Scientist: A histidine on one of this target's loops meets two helices of the starting minibinder. What are the two proteins? These are their sequences.

Target: MIPKPVVLDTNVCLDLFLFQNPAVTPILDILSAHQLQPVTSRRCRNEWLAVLKYPHLKAYMNDTDAAIAHFDALIQVIEPDEDAANAVLPQCKDKDDQKFVVVAAGSQAIALVSKDKALLKLNKRLQKSGRFPVLTPADFIKRFNGAAS

Starting binder: NAAVTAGLSRRELARLRRRLRRLYREYENFEGTPEERRRWLERRLREIFPNVPSERLREMVERFIENMQVPAKSPHMRRIRKNTIIELLIQLAQ

Co-folded model of the target and the binder:
């Protein structure tokens, strides 16, 4: 059985691997329990690395190194065909968010997990086109805790 | 370390994060001199964290203002900066 892909945006990754926010960390158990494989692209991973270089996060270098190691141990890098994906996908109003939609479509992800309103606004259009939902961490947890059988 | 909690429940942390998000938005929209903005921020942080010593609160103000200077040219990057600043404030308050 090939694990089903899921995409986590940068803020969700920060909550999981750096801040360890207990409202979000149950996602880790869900990934294991439901055989879900988090995936990213090189562009999405580059944003994650760039954010970890922010001055206030750099002062906590040991924590950021551990966060990078955990991210890389859990999340698989894929290379979506960005031009092909963007030709048929709804476009996020914020161009910096679009790369998450691209990797979710290119991996046939079962969900894109995000706290970002610009991404969340695409949820209905993406589902109507038969692709994937865009869910908050809370909604993702609720969906998979209730469906765990 | 970023994993340290102040003994707050999950619900209490969620409420604190909501208050800090509101504070962040209010600061962004507050028109004033740099000193007026600093004094406003210190007052608001004291309301949210009444038990934090004044020296620590002033450090929180300084870190907030310093990190608002980190470049963030898109709405997406500005939301990331906001999230990281809010978490820094929680860490410093402990």
């Amino acid at each position: 059985m090939i694990p089903k892909p899921v995409v986590l945006d940068t803020n969700v990754c920060l909550d999981l691997f750096l801040f360890q926010n207990p409202a979000v960390t149950p996602i880790l158990d869900i990934l294991s329990a439901h055989q879900l494989q988090p995936v990213t692209s090189r562009r999405c991973r580059n944003e994650w690395l760039a954010v970890l270089k922010y001055p206030h996060l750099k002062a906590y270098m040991n924590d950021t190194d551990a966060a990078i190691a955990h991210f890389d141990a859990l999340i698989q890098v894929i290379e979506p065909d960005e031009d092909a994906a963007n030709a048929v996908l709804p476009q996020c109003k914020d161009k910096d968010d679009q790369k998450f939609v691209v990797v979710a479509a290119g991996s046939q992800a079962i969900a894109l997990v995000s706290k970002d309103k610009a991404l969340l606004k695409l949820n209905k259009r993406l589902q109507k086109s038969g692709r994937f939902p865009v869910l908050t961490p809370a909604d993702f947890i609720k969906r998979f805790n209730g469906a765990a059988s | 370390n970023a994993a340290v909690t102040a003994g707050l429940s999950r619900r209490e942390l969620a409420r604190l994060r909501r208050r800090l998000r509101r504070l962040y938005r209010e600061y962004e929209n507050f028109e004033g001199t740099p000193e007026e903005r600093r004094r406003w921020l210190e007052r608001r942080l004291r309301e949210i964290f009444p038990n934090v010593p004044s020296e620590r609160l002033r450090e929180m103000v300084e870190r907030f203002i310093e990190n608002m200077q980190v470049p963030a040219k898109s709405p997406h990057m500005r939301r990331i900066r906001k999230n990281t600043i809010i978490e820094l404030l929680i860490q410093l308050a402990q």

Colleague: The target is a PIN family toxin from an Undibacterium toxin-antitoxin system, and that histidine is its H56. All the structures and binding effects here are computed, not measured.

Scientist: What happens with V4A and V70A, both in binder loops?

Colleague: The calculation strongly favors them, and both carry forward. Binder V70 rests against target Y54 and P55; alanine keeps only Y54, while position 4 makes no lasting contact. Binder E59 and R63 gain hydrogen bonds to target Y60, so trimming the loop may let helix 3 settle differently.

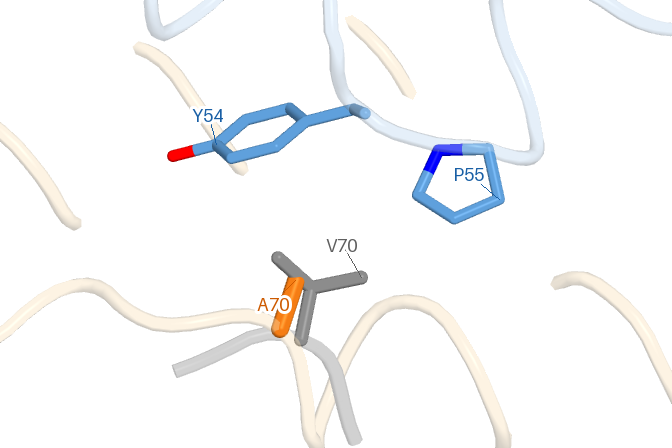
V70A beside target Y54 and P55, with the old side chain gray, the new one orange and target residues blue. Each close-up shows one of several predicted models, with close polar atoms joined by dashes; only those that persist from model to model count as bonds in the text.

Scientist: And E59L with R63Q, in helix 3?

Colleague: That variant is strongly disfavored. Both hydrogen bonds to target Y60 go, though the glutamine still lies against it. Leucine's side chain cannot hydrogen-bond and only grazes the tyrosine.

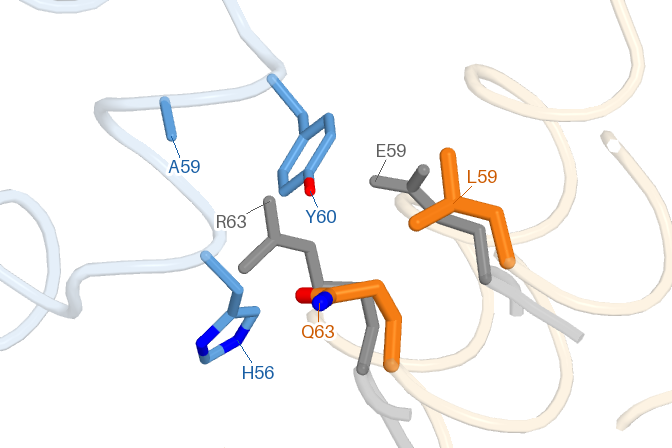
R63Q and E59L near target H56, A59 and Y60.

Scientist: What about L13K in helix 1, with A70K?

Colleague: Strongly disfavored too. Binder position 13 has no stable contact either way. K70 leaves target Y54, and binder P71 loses its backbone hydrogen bond there, suggesting that a long, charged side chain unsettles this loop.

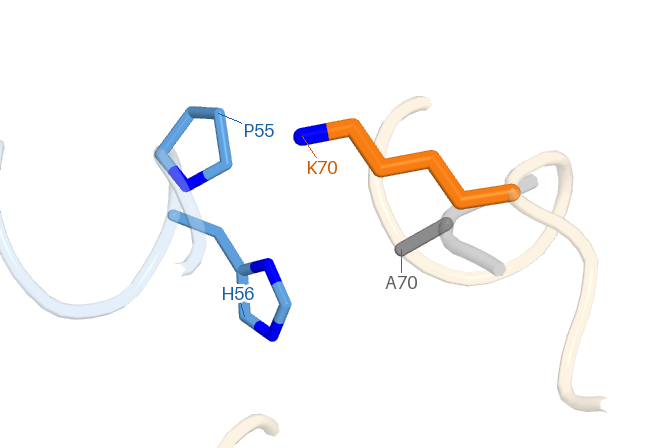
A70K near target P55 and H56, with the old binder overlaid on the new pose.

Scientist: How does R63W fare with I80H, in helix 4?

Colleague: The calculation strongly disfavors it and finds no reliable bound arrangement. Binder I80 sits against target T10, E47 and V51, where a polar ring may fit poorly, but the bulky tryptophan could equally be responsible.

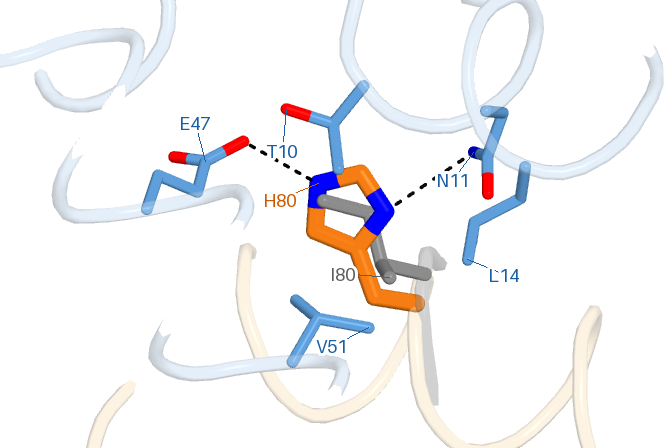
I80H among target T10, E47 and V51.

Scientist: And R63N with L88M, further along helix 4?

Colleague: Disfavored by a wide margin. Methionine keeps target H56 and Y60 and adds L57, but the short asparagine loses Y60. Binder N67 also loses its hydrogen bond to target H56, so polar losses may outweigh the extra packing.

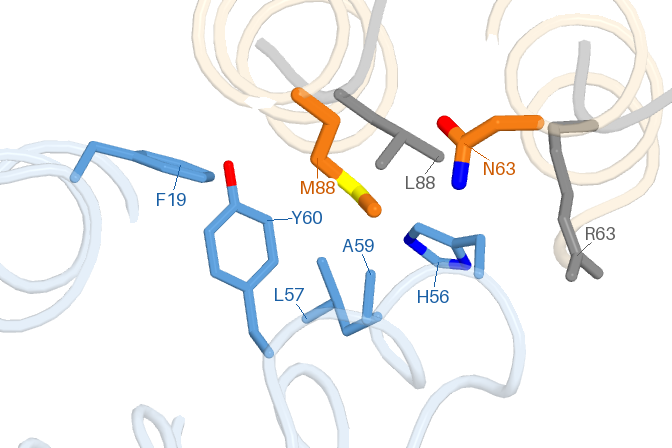
L88M and R63N around target H56, L57 and Y60.

Scientist: What do S74Y in the loop and H76N in helix 4 do?

Colleague: They are strongly disfavored. Binder S74 hydrogen-bonds to target D96, and binder H76 to target E47, D97 and D116. The tyrosine instead lies against target Y54 and P55, and the asparagine scarcely makes contact. Giving up that acidic cluster probably explains the cost.

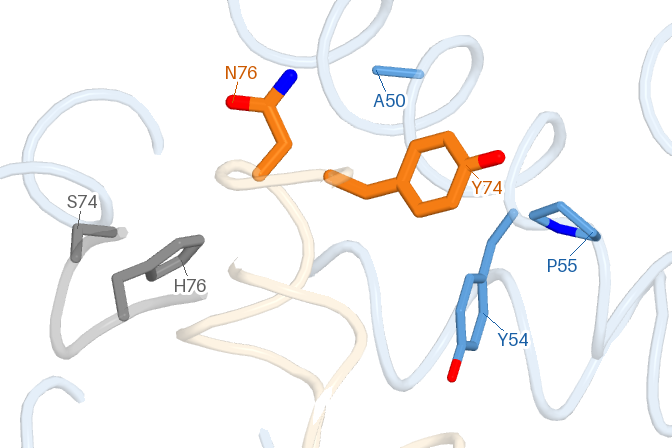
H76N and S74Y near target A50, Y54 and P55, with the old binder overlaid on the new pose.

Scientist: What about R17E in helix 1, with L88E?

Colleague: The calculation strongly disfavors them. Binder E17 gains a hydrogen bond to target N21, but position 88 loses target H56, and helix 3 loses its hydrogen bonds to target Y60. A carboxylate probably suits that aromatic surface less than leucine does.

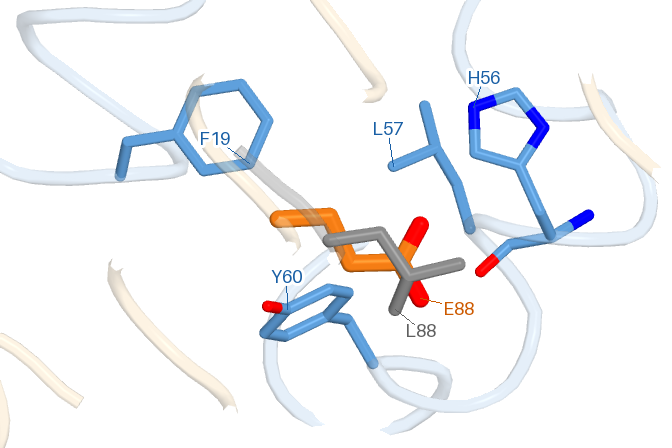
L88E beside target H56, L57 and Y60.

Scientist: And E66A in helix 3, with N83F in helix 4?

Colleague: This variant is favored and becomes the best design so far. Phenylalanine trades a hydrogen bond to target N11 for packing across N11, L14 and F19. The alanine meets target H56, where glutamate has no lasting contact. Both plausibly help by burying nonpolar surface.

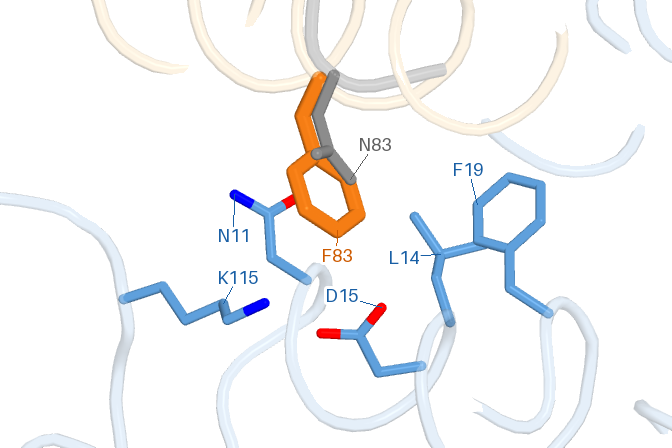
N83F beside target N11, L14 and F19.

Scientist: How about M68Q in helix 3, with I80V?

Colleague: The calculation favors that pair, and both are kept. Binder position 68 stays off the interface. Valine retains target V51 but drops T10 and E47, while binder L88 gains target L57. A smaller side chain may let helix 4 seat better, though the contacts don't establish that.

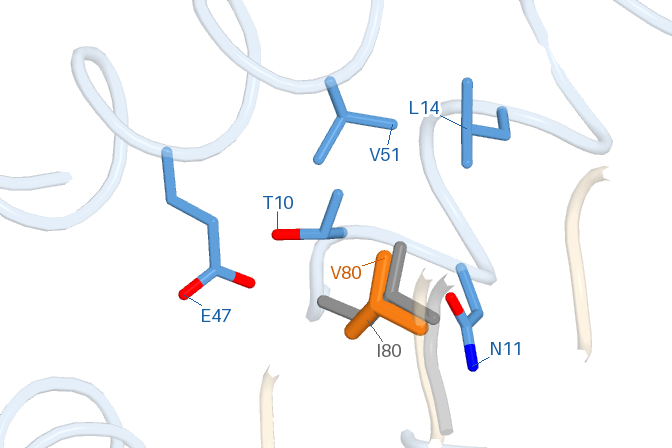
I80V among target T10, E47 and V51.

Scientist: What if A70V restores the valine, alongside E87Q in helix 4?

Colleague: The calculation is about indifferent, so neither is kept. Valine regains target P55. Glutamine stays against target F19 and removes a negative charge near target D15. Both look helpful, so the contacts leave the tie unexplained.

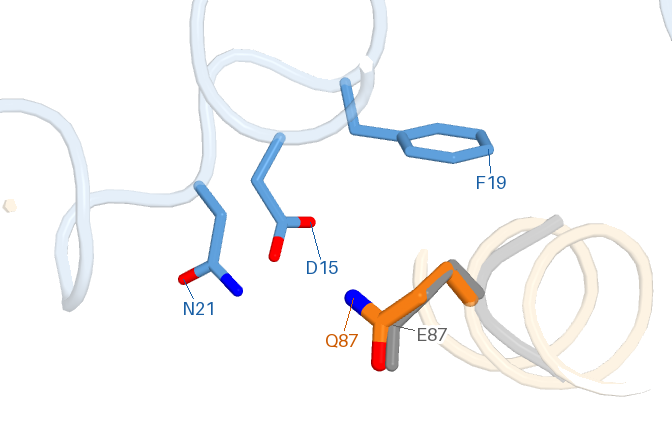
E87Q near target D15, F19 and N21.

Scientist: And the loop mutation P71V with E87R?

Colleague: Strongly disfavored. Replacing proline loses both packing and a backbone hydrogen bond with target Y54, perhaps by loosening the loop. Arginine could in principle pair with target D15, but position 87 instead shifts from target F19 to Y60.

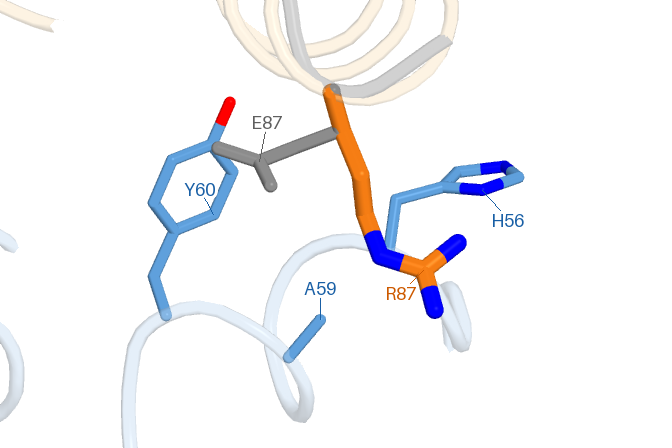
E87R near target H56, A59 and Y60, with the old binder overlaid on the new pose.

Scientist: What about V80I with E87I?

Colleague: The calculation disfavors them heavily. Binder I80 regains target T10 and E47, and binder I87 keeps target F19 without the repulsion. Binder L88 loses target L57, hinting at a shifted helix, but that hardly explains so large a drop.

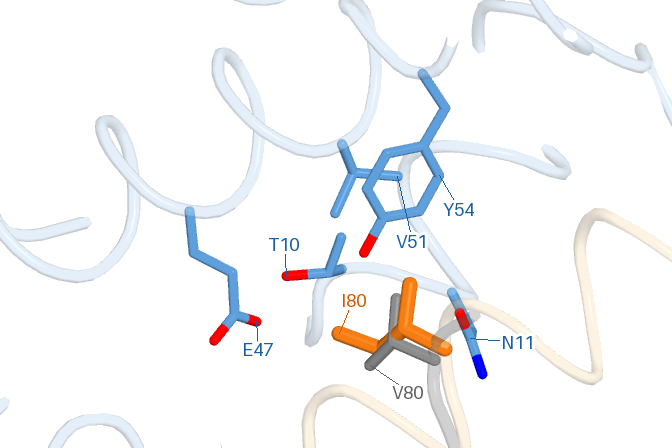
V80I among target T10, E47 and V51.

Scientist: And T84Y with Q91M, both in helix 4?

Colleague: They are disfavored. Tyrosine reaches target L14, F19 and V51 but gives up threonine's hydrogen bond to target H56, which binder N67 also releases. Methionine loses glutamine's hydrogen bonds to target Y60 and the F19 backbone. The added packing apparently cannot replace those bonds.

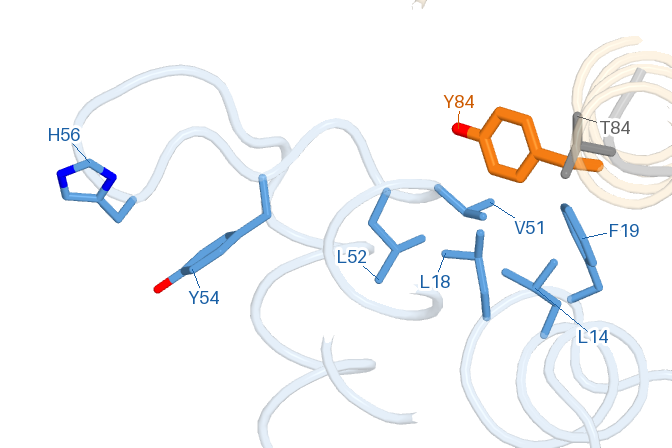
T84Y among target L14, F19, V51 and H56.

Scientist: How do R79Y and Q91F fare on that helix?

Colleague: They are strongly disfavored, with no dependable placement of the binder. Tyrosine cannot reproduce binder R79's salt bridges to target D97 and D116, and phenylalanine lacks glutamine's hydrogen-bonding amide. Either loss could matter.

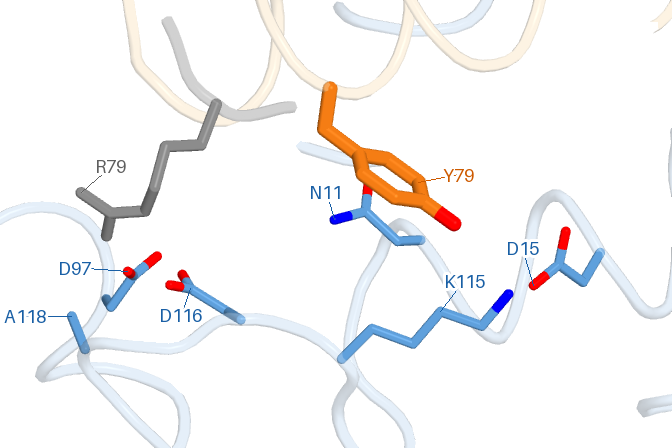
R79Y near target D97, K115 and D116.

Scientist: And R63G with L88F?

Colleague: The calculation disfavors this variant. In the best design so far, binder R63 hydrogen-bonds to the backbone of target H56 and touches A59; glycine does neither. Phenylalanine keeps target H56 but loses L57 and Y60, so leucine's shape may fit better.

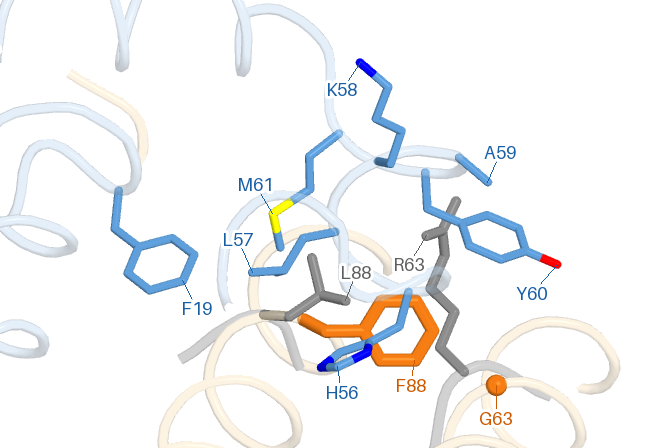
L88F and R63G around target H56, L57, A59 and Y60.

Scientist: What about R63K with I85A, in helix 4?

Colleague: Also disfavored. Lysine keeps the charge and touches target H56, but without arginine's bond to its backbone. Alanine only skims H56, which isoleucine covers. Both changes may loosen the hold on that loop.

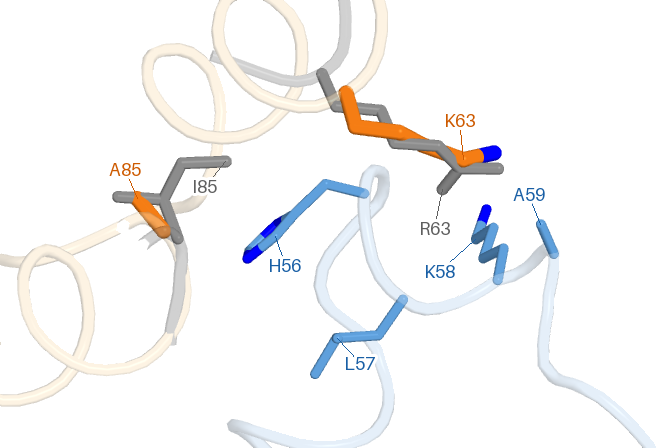
R63K and I85A near target H56 and A59.

Scientist: And R63H with A70S?

Colleague: That is neither favored nor disfavored, so the best design so far stands. Serine keeps target Y54, and histidine lies against target H56 without the backbone bond. Binder L92 gains target Y60, which may compensate.

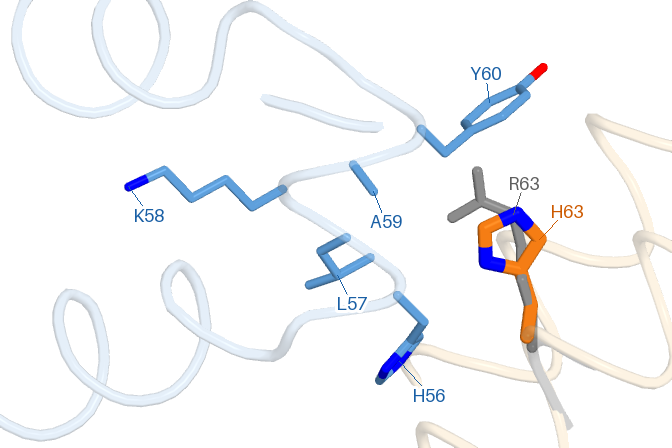
R63H near target H56, A59 and Y60.

Scientist: Which design is best overall?

Colleague: The one carrying V4A, E66A, M68Q, V70A, I80V and N83F. The calculation strongly favors it over the start, and its interface is predicted with confidence.

Final binder: NAAATAGLSRRELARLRRRLRRLYREYENFEGTPEERRRWLERRLREIFPNVPSERLREMVERFIANQQAPAKSPHMRRVRKFTIIELLIQLAQ

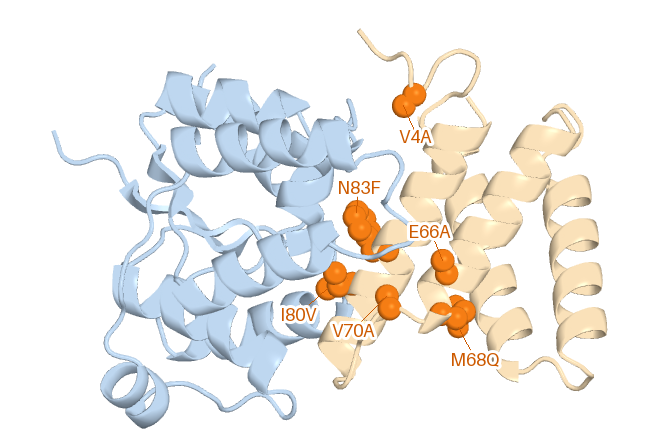
The final complex, with the target pale blue, the binder pale orange and side chains that differ from the start as orange spheres.

Scientist: So what does this target want from a binder?

Colleague: The predictions favor hydrogen-bond donors and positive charge at its acidic cluster, supplied by binder S74, H76 and R79. They favor phenylalanine at binder position 83 over target L14 and F19, and compact valine at binder position 80 against target V51. Target Y54 suits binder P71 with a small neighbor at 70.

Around target H56 and Y60, they favor a mix: hydrogen bonds from binder N67, T84 and Q91, nonpolar packing from binder A66, I85 and L88, and arginine, or perhaps histidine, at 63. They disfavor variants that put charge at binder position 70 or 88, enlarge 80, or trade polar anchors for bulk. Because the mutations come in pairs, each single-position preference remains an inference.